Student: A cysteine, followed by a proline, sits in a loop at this site on the target, a TusA family sulfurtransferase from Caulobacteraceae.

The target sequence is: MPENDTTIDARGHRCPVPTLKLRRALETHARVTLMADDPMAQIDVPHFCTQNGLVMDAQENHDSHWVFRVRRAVAHRN

The starting minibinder, of 69 residues, is: DYLYIDPFENDEFNILAVHAYDEDIDLDSEKPEYISVYVDKKTKEIIERSGTLPYFEFEFPGYSITVEN

The two are predicted to dock like this:
Amino acid sequence: MPENDTTIDARGHRCPVPTLKLRRALETHARVTLMADDPMAQIDVPHFCTQNGLVMDAQENHDSHWVFRVRRAVAHRN
Amino acid sequence: DYLYIDPFENDEFNILAVHAYDEDIDLDSEKPEYISVYVDKKTKEIIERSGTLPYFEFEFPGYSITVEN
């Protein structure tokens, strides 16, 4: 549903800014699409997802930028 | 004031990445205040850096990083 999804355009920003914008969006949306043109996002975003237990559904290479599709993980029972 | 420092390695790209910023960083600013440094683990040289914080020192096993802006 659109209210659980959002798109963050972070093109023109250097890391860690795109990753921090992603973190902020995940506070209020379960699924975030992040656009970034800093090639270091390919390093930062996967690290952020692993560090925070997030699921990265996609990392897509486009001609002028990358697209990351990230969502909050489902709560786990121990 | 508390400066958050996030060092991490990436084996695929063979780099050490270090980010430093205040938790209160203004992400909507035209110039958010941070320092980011990426170091090639083989050559030990900084291959990428950005940010506007005036000074940053960081020690990591095998690395001593100083950045001035």

Tutor: All structures and binding effects here are computed, not measured. The binder's strands cover the target's Cys15, Pro16, Met40, Ile43 and Asp44, while a binder loop reaches the target's Leu20 and Arg24. Each variant adds binder swaps to the reference, the best design so far.

Student: Does L3I+E9Y+E48S reduce binding to the target?

Tutor: No, predicted binding holds, and the reference stays. Binder positions 3 and 9 make no lasting contact either way. On strand 4, Glu48 rests against the target's Met40, which the shorter serine only grazes.

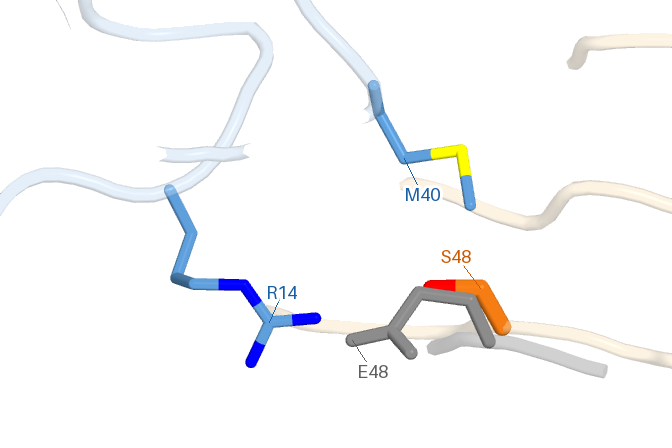
E48S beside the target's Arg14 and Met40, with the old side chain gray, the new one orange and target residues blue. Dashes in these pictures mark polar contacts in a single prediction; the description keeps to bonds found in a majority of the models.

Student: So if I introduce F8H+N10I+H19M, does binding go down?

Tutor: Yes, predicted binding drops sharply, with no reliable placement. The binder's Phe8 and Asn10 normally touch the target's Ile43, and its His19 hydrogen-bonds to the target's Asp44. A smaller, more polar ring at 8 may cover Ile43 poorly, though no swap is isolated.

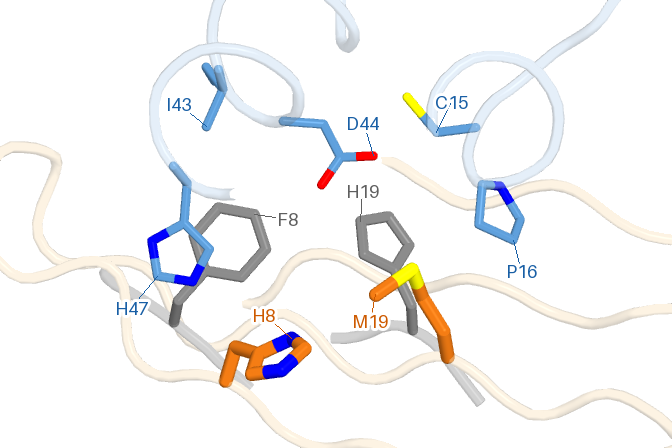
H19M and F8H near the target's Cys15, Pro16, Ile43, Asp44 and His47.

Student: Does I25M+S36F loosen the binder's hold?

Tutor: No, the modelled hold is about the same, so neither is kept. Binder position 25 loses the target's Leu20. Position 36 trades a hydrogen bond to the target's Cys15 backbone for packing against Pro16, so losses and gains may cancel.

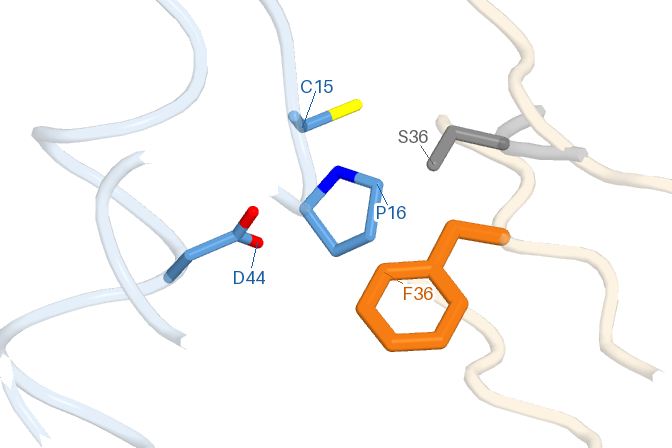
S36F beside the target's Cys15, Pro16 and Asp44.

Student: Does Y21H+L27R reduce binding?

Tutor: Yes, it reduces predicted binding. The binder's Tyr21 and Leu27 both cover the target's Leu20, whereas their replacements only skim the target. Salt bridges to the target's Arg23 and Arg24 also disappear. Another arginine probably suits this positive helix poorly.

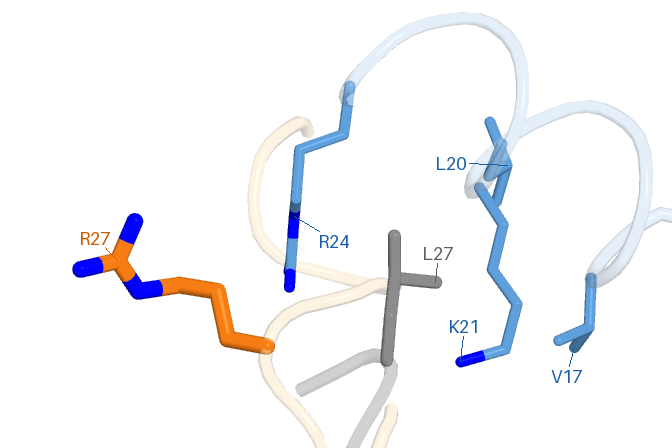
L27R near the target's Val17, Leu20, Lys21 and Arg24.

Student: If I introduce H19T+K31D+E48S, does binding go down?

Tutor: Yes, it falls steeply in the prediction, leaving no dependable pose. E48S is tolerated earlier and the binder's Lys31 has no steady contact, so suspicion falls on Thr19, perhaps a poor substitute for histidine against the target's Cys15, Pro16 and Asp44.

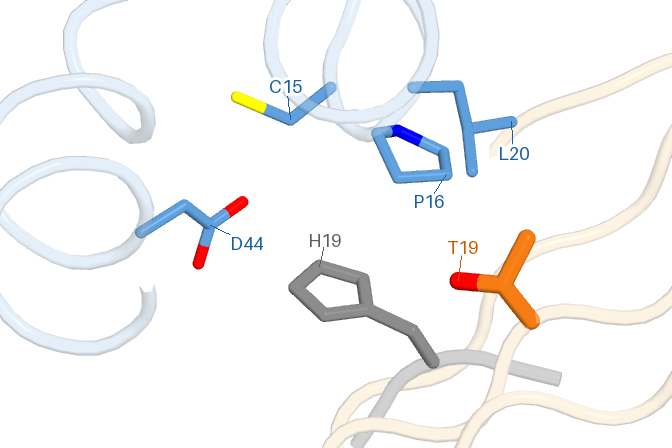
H19T near the target's Cys15, Pro16 and Asp44.

Student: Does V37I+E48D weaken the hold?

Tutor: No, the expected hold is much the same, and the reference stays. Binder position 37 remains out of contact. Asp48 keeps the target's Met40 and forms a salt bridge with its Arg14, but lies near its Asp38, where repulsion may offset the attraction.

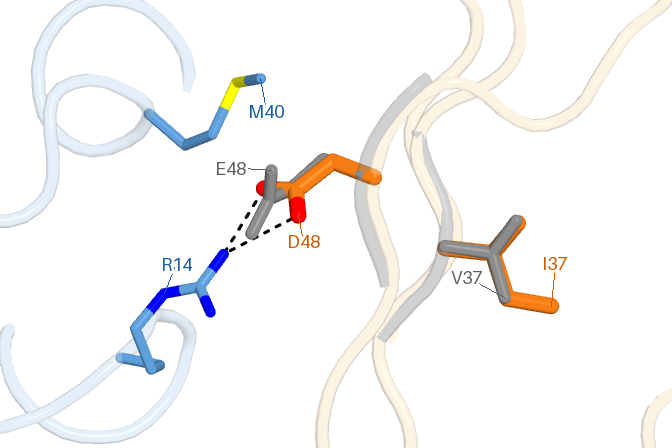
E48D and V37I with the target's Arg14 and Met40.

Student: Does I15T+Y38S reduce binding?

Tutor: Yes, predicted binding is far weaker, and the placement is uncertain. The binder's Ile15 normally meets the target's Ile43, while its Tyr38 covers the target's Met40 and hydrogen-bonds to Asp44. Smaller polar replacements probably leave this greasy patch uncovered.

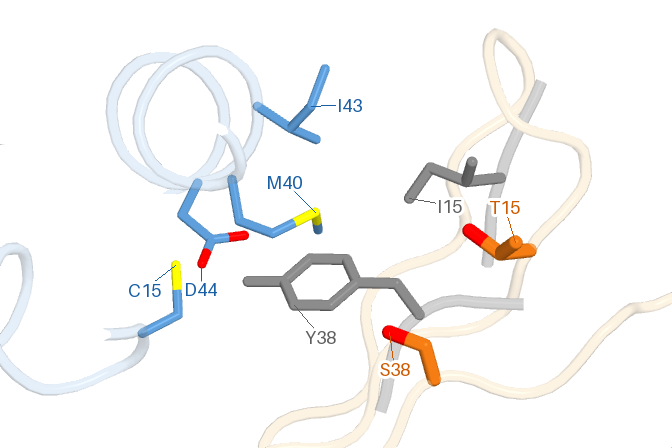
Y38S and I15T near the target's Met40, Ile43 and Asp44.

Student: So with H19M+Y38F, does binding go down?

Tutor: No, predicted binding goes up, and this becomes the reference. Both swaps give up hydrogen bonds to the target's Asp44. The binder's Met19 keeps histidine's packing partners, and its Phe38 touches the target's Cys15 as well as Met40. Those bonds may not repay the cost of stripping water from polar groups.

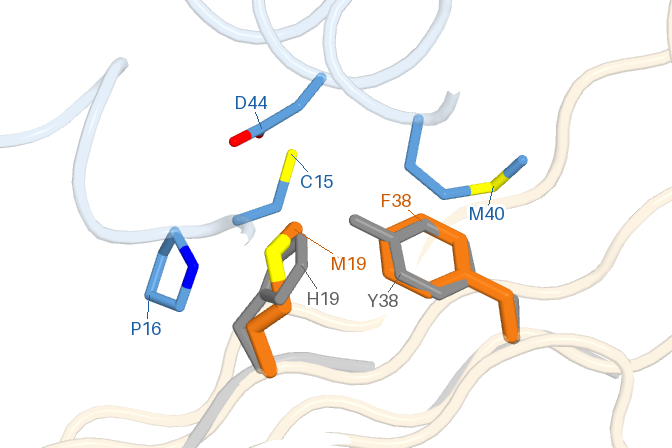
H19M and Y38F beside the target's Cys15, Pro16, Met40 and Asp44.

Student: Does N10D+M19D loosen the hold?

Tutor: Yes, the computed hold is greatly reduced. The binder's Asp10 still touches the target's Ile43, but its Asp19 loses packing and brings a negative charge near the target's Asp44, a possible cost in this setting.

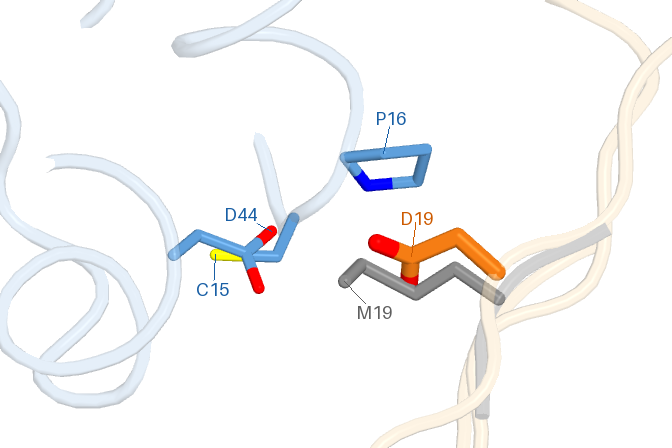
M19D near the target's Cys15, Pro16 and Asp44.

Student: Does N10D+M19D+E48D reduce binding?

Tutor: No, it increases predicted binding, and all three swaps enter the reference. Only E48D separates this from the previous variant, so it makes the difference here, despite looking neutral earlier. Yet both acids meet the target's Arg14 and Met40, and binder Asp19 still faces a like charge. The binder's Tyr4 and Asp6 gain hydrogen bonds to the target's Gln51, so the shorter acid may let the sheet settle differently.

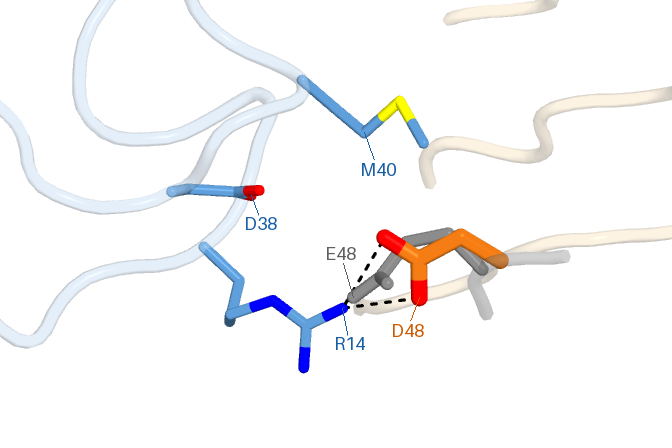
E48D beside the target's Arg14, Asp38 and Met40.

Student: If I introduce D10N+D48N, does binding go down?

Tutor: Yes, modelled binding drops a long way. Both amides keep their packing, but binder position 48 loses its salt bridge to the target's Arg14. With shapes so similar, charge probably matters at one or both positions.

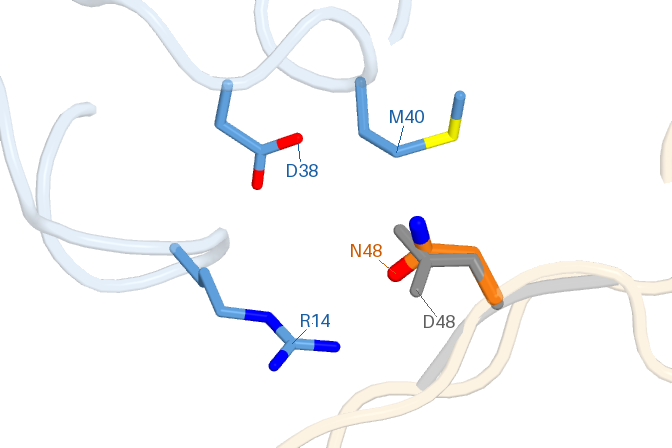
D48N beside the target's Arg14, Asp38 and Met40.

Student: Does E23R+S36E+I47L weaken the hold?

Tutor: Yes, the predicted hold is much weaker, with no convincing pose. The binder's Ser36 fits against the target's Cys15, where glutamate may be hard to bury, and arginine at binder position 23 could repel the target's Arg23. Binder Ile47 has little contact to lose.

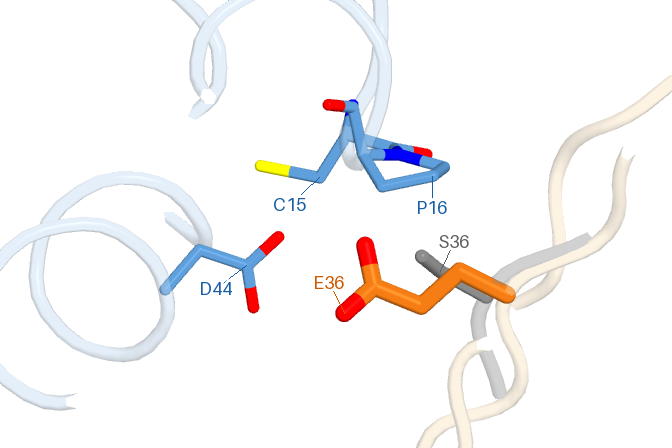
S36E near the target's Cys15, Pro16 and Asp44.

Student: Does D10N+Y21L reduce binding?

Tutor: Yes, predicted binding falls heavily. The swapped positions still touch the target's Ile43 and Leu20, and only the binder's Tyr4 bond to the target's Gln51 goes, so the contacts hardly explain so large a loss.

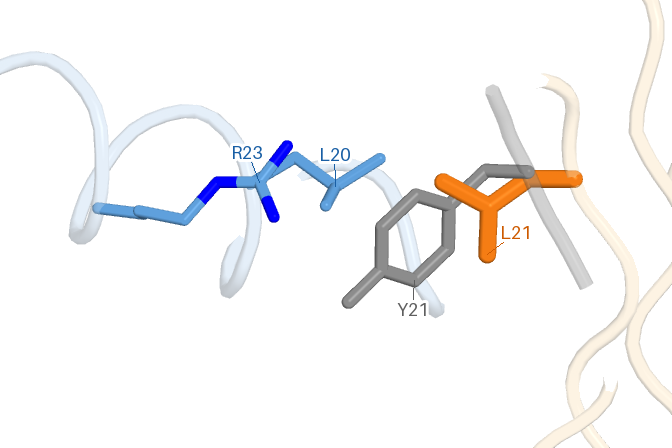
Y21L beside the target's Leu20 and Arg23.

Student: With Y34F+F38Y+D48S, does binding go down?

Tutor: Yes, computed binding drops sharply. The binder's Phe34 retains its packing and Tyr38 bonds to the target's Asp44 again, but binder Ser48 offers the target's Arg14 only a hydrogen bond. Losing that charge pair, and the bonds to the target's Gln51, may outweigh the gains.

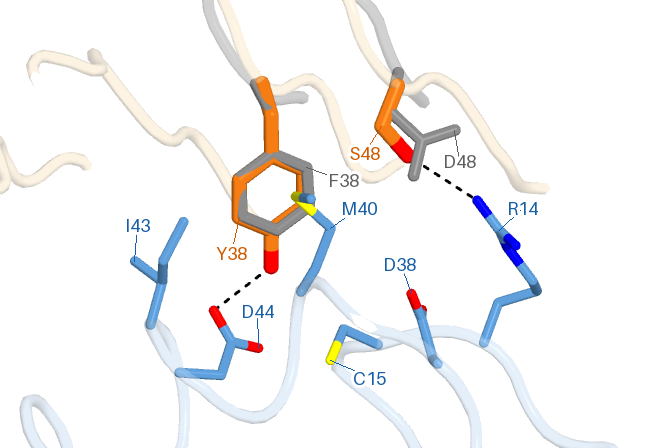
F38Y and D48S near the target's Arg14, Met40 and Asp44.

Student: Does Y34M+R49E loosen the hold?

Tutor: No, the predicted hold becomes firmer, making this the reference. The binder's Met34 covers the target's Pro16 and Val17 as tyrosine does, and position 49 still just brushes the target's Arg14. The contacts don't explain the gain, though a flexible chain may fit better, or an acid may suit the nearby arginine.

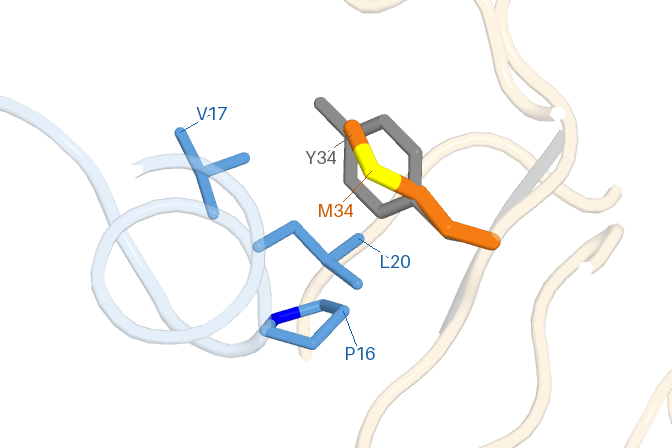
Y34M beside the target's Pro16, Val17 and Leu20.

Student: Does F8Q+F13L reduce binding?

Tutor: Yes, expected binding is far lower, and no clear pose emerges. The binder's two phenylalanines share the target's Ile43, one also reaching His47 and the other Gln42. Glutamine and leucine probably cannot replace those broad aromatic faces.

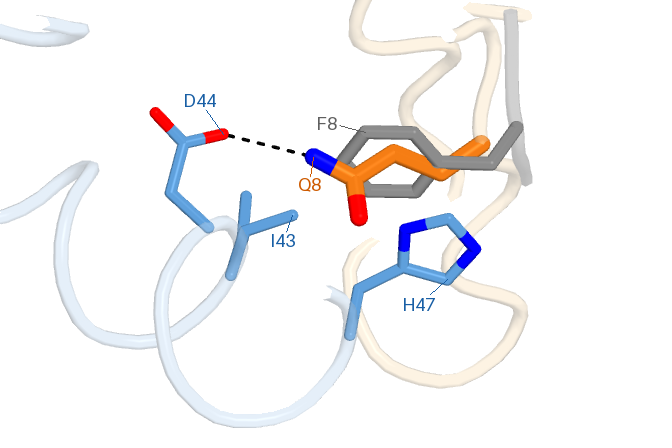
F8Q near the target's Ile43, Asp44 and His47.

Student: If I introduce I25D+L27E+S36W, does binding go down?

Tutor: Yes, predicted binding plunges, without a trustworthy placement. Acids replace the binder loop's hydrophobic contacts with the target's Leu20. Tryptophan might also crowd the target's Cys15, although phenylalanine is tolerated there earlier.

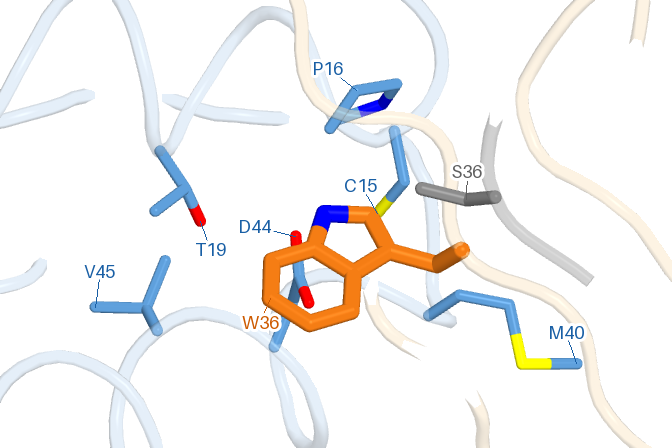
S36W, laid onto the earlier design's pose, near the target's Cys15, Pro16, Thr19 and Asp44.

Student: Does D10V+D19R+S50E weaken the hold?

Tutor: Yes, the modelled hold is far weaker and the pose unresolved. Arginine could in principle pair with the target's Asp44, but may be too long. The binder's Ser50 bond to the target's Cys15 backbone is also at risk, so the cause stays open.

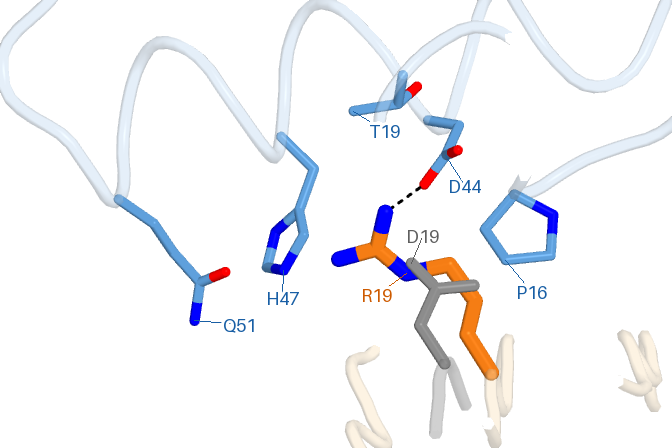
D19R near the target's Pro16, Asp44 and His47.

Student: Does D19H+F38Y+P61D reduce binding?

Tutor: Yes, it greatly reduces predicted binding. The binder's His19 and Tyr38 regain hydrogen bonds to the target's Asp44, while strand 1 loses bonds to the target's His47 and Gln51. Binder position 61 stays out of contact. Bonding to Asp44 may favor a poorer seating.

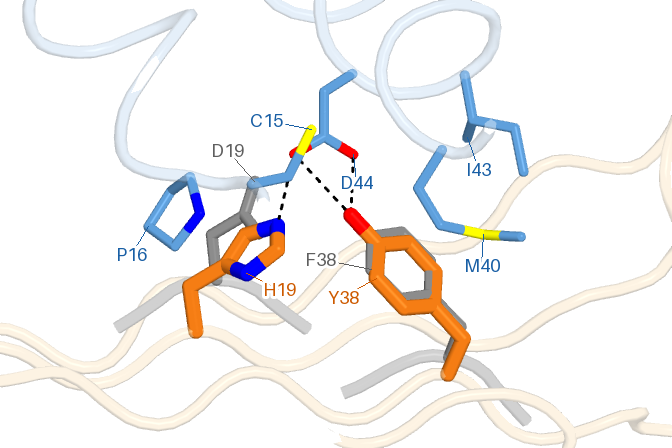
F38Y and D19H near the target's Cys15, Met40 and Asp44.

Student: Which design is best overall?

Tutor: The one carrying N10D+H19D+Y34M+Y38F+E48D+R49E, which is predicted to bind far better than the start, with a confidently modelled interface.

Its sequence is: DYLYIDPFEDDEFNILAVDAYDEDIDLDSEKPEMISVFVDKKTKEIIDESGTLPYFEFEFPGYSITVEN

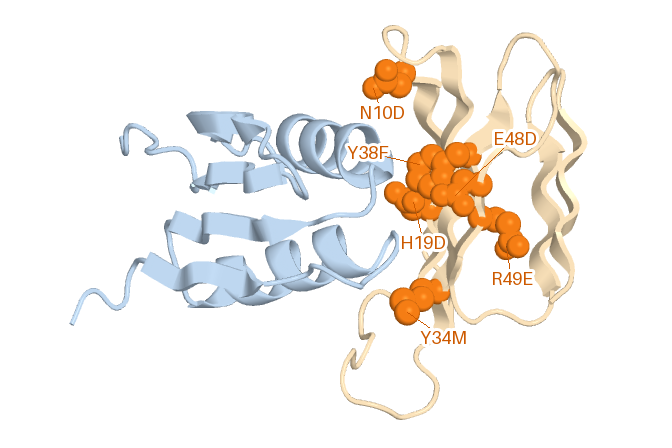
The whole final complex, target pale blue and binder pale orange, with side chains that differ from the start as orange spheres.

Student: What does this target want from a binder?

Tutor: The predictions favor hydrophobic cover: binder Phe8, Phe13, Ile15 and Phe38 around the target's Ile43 and Met40, binder Met34 on the target's Pro16 and Val17, and binder Tyr21 and Leu27 on the target's Leu20. They also favor binder Asp48 pairing with the target's Arg14, serine at 50 bonding to the target's Cys15 backbone, and strand 1 bonding to the target's His47 and Gln51. The binder's Asp10 and Asp19 come out ahead only alongside Asp48.

They disfavor polar replacements on the hydrophobic patches, arginines facing the target's positive helix, removing the charge at binder positions 10 and 48 once both are aspartate, and restoring hydrogen bonds to the target's Asp44. Most of these lessons come from combined swaps, so each depends on the surrounding sequence.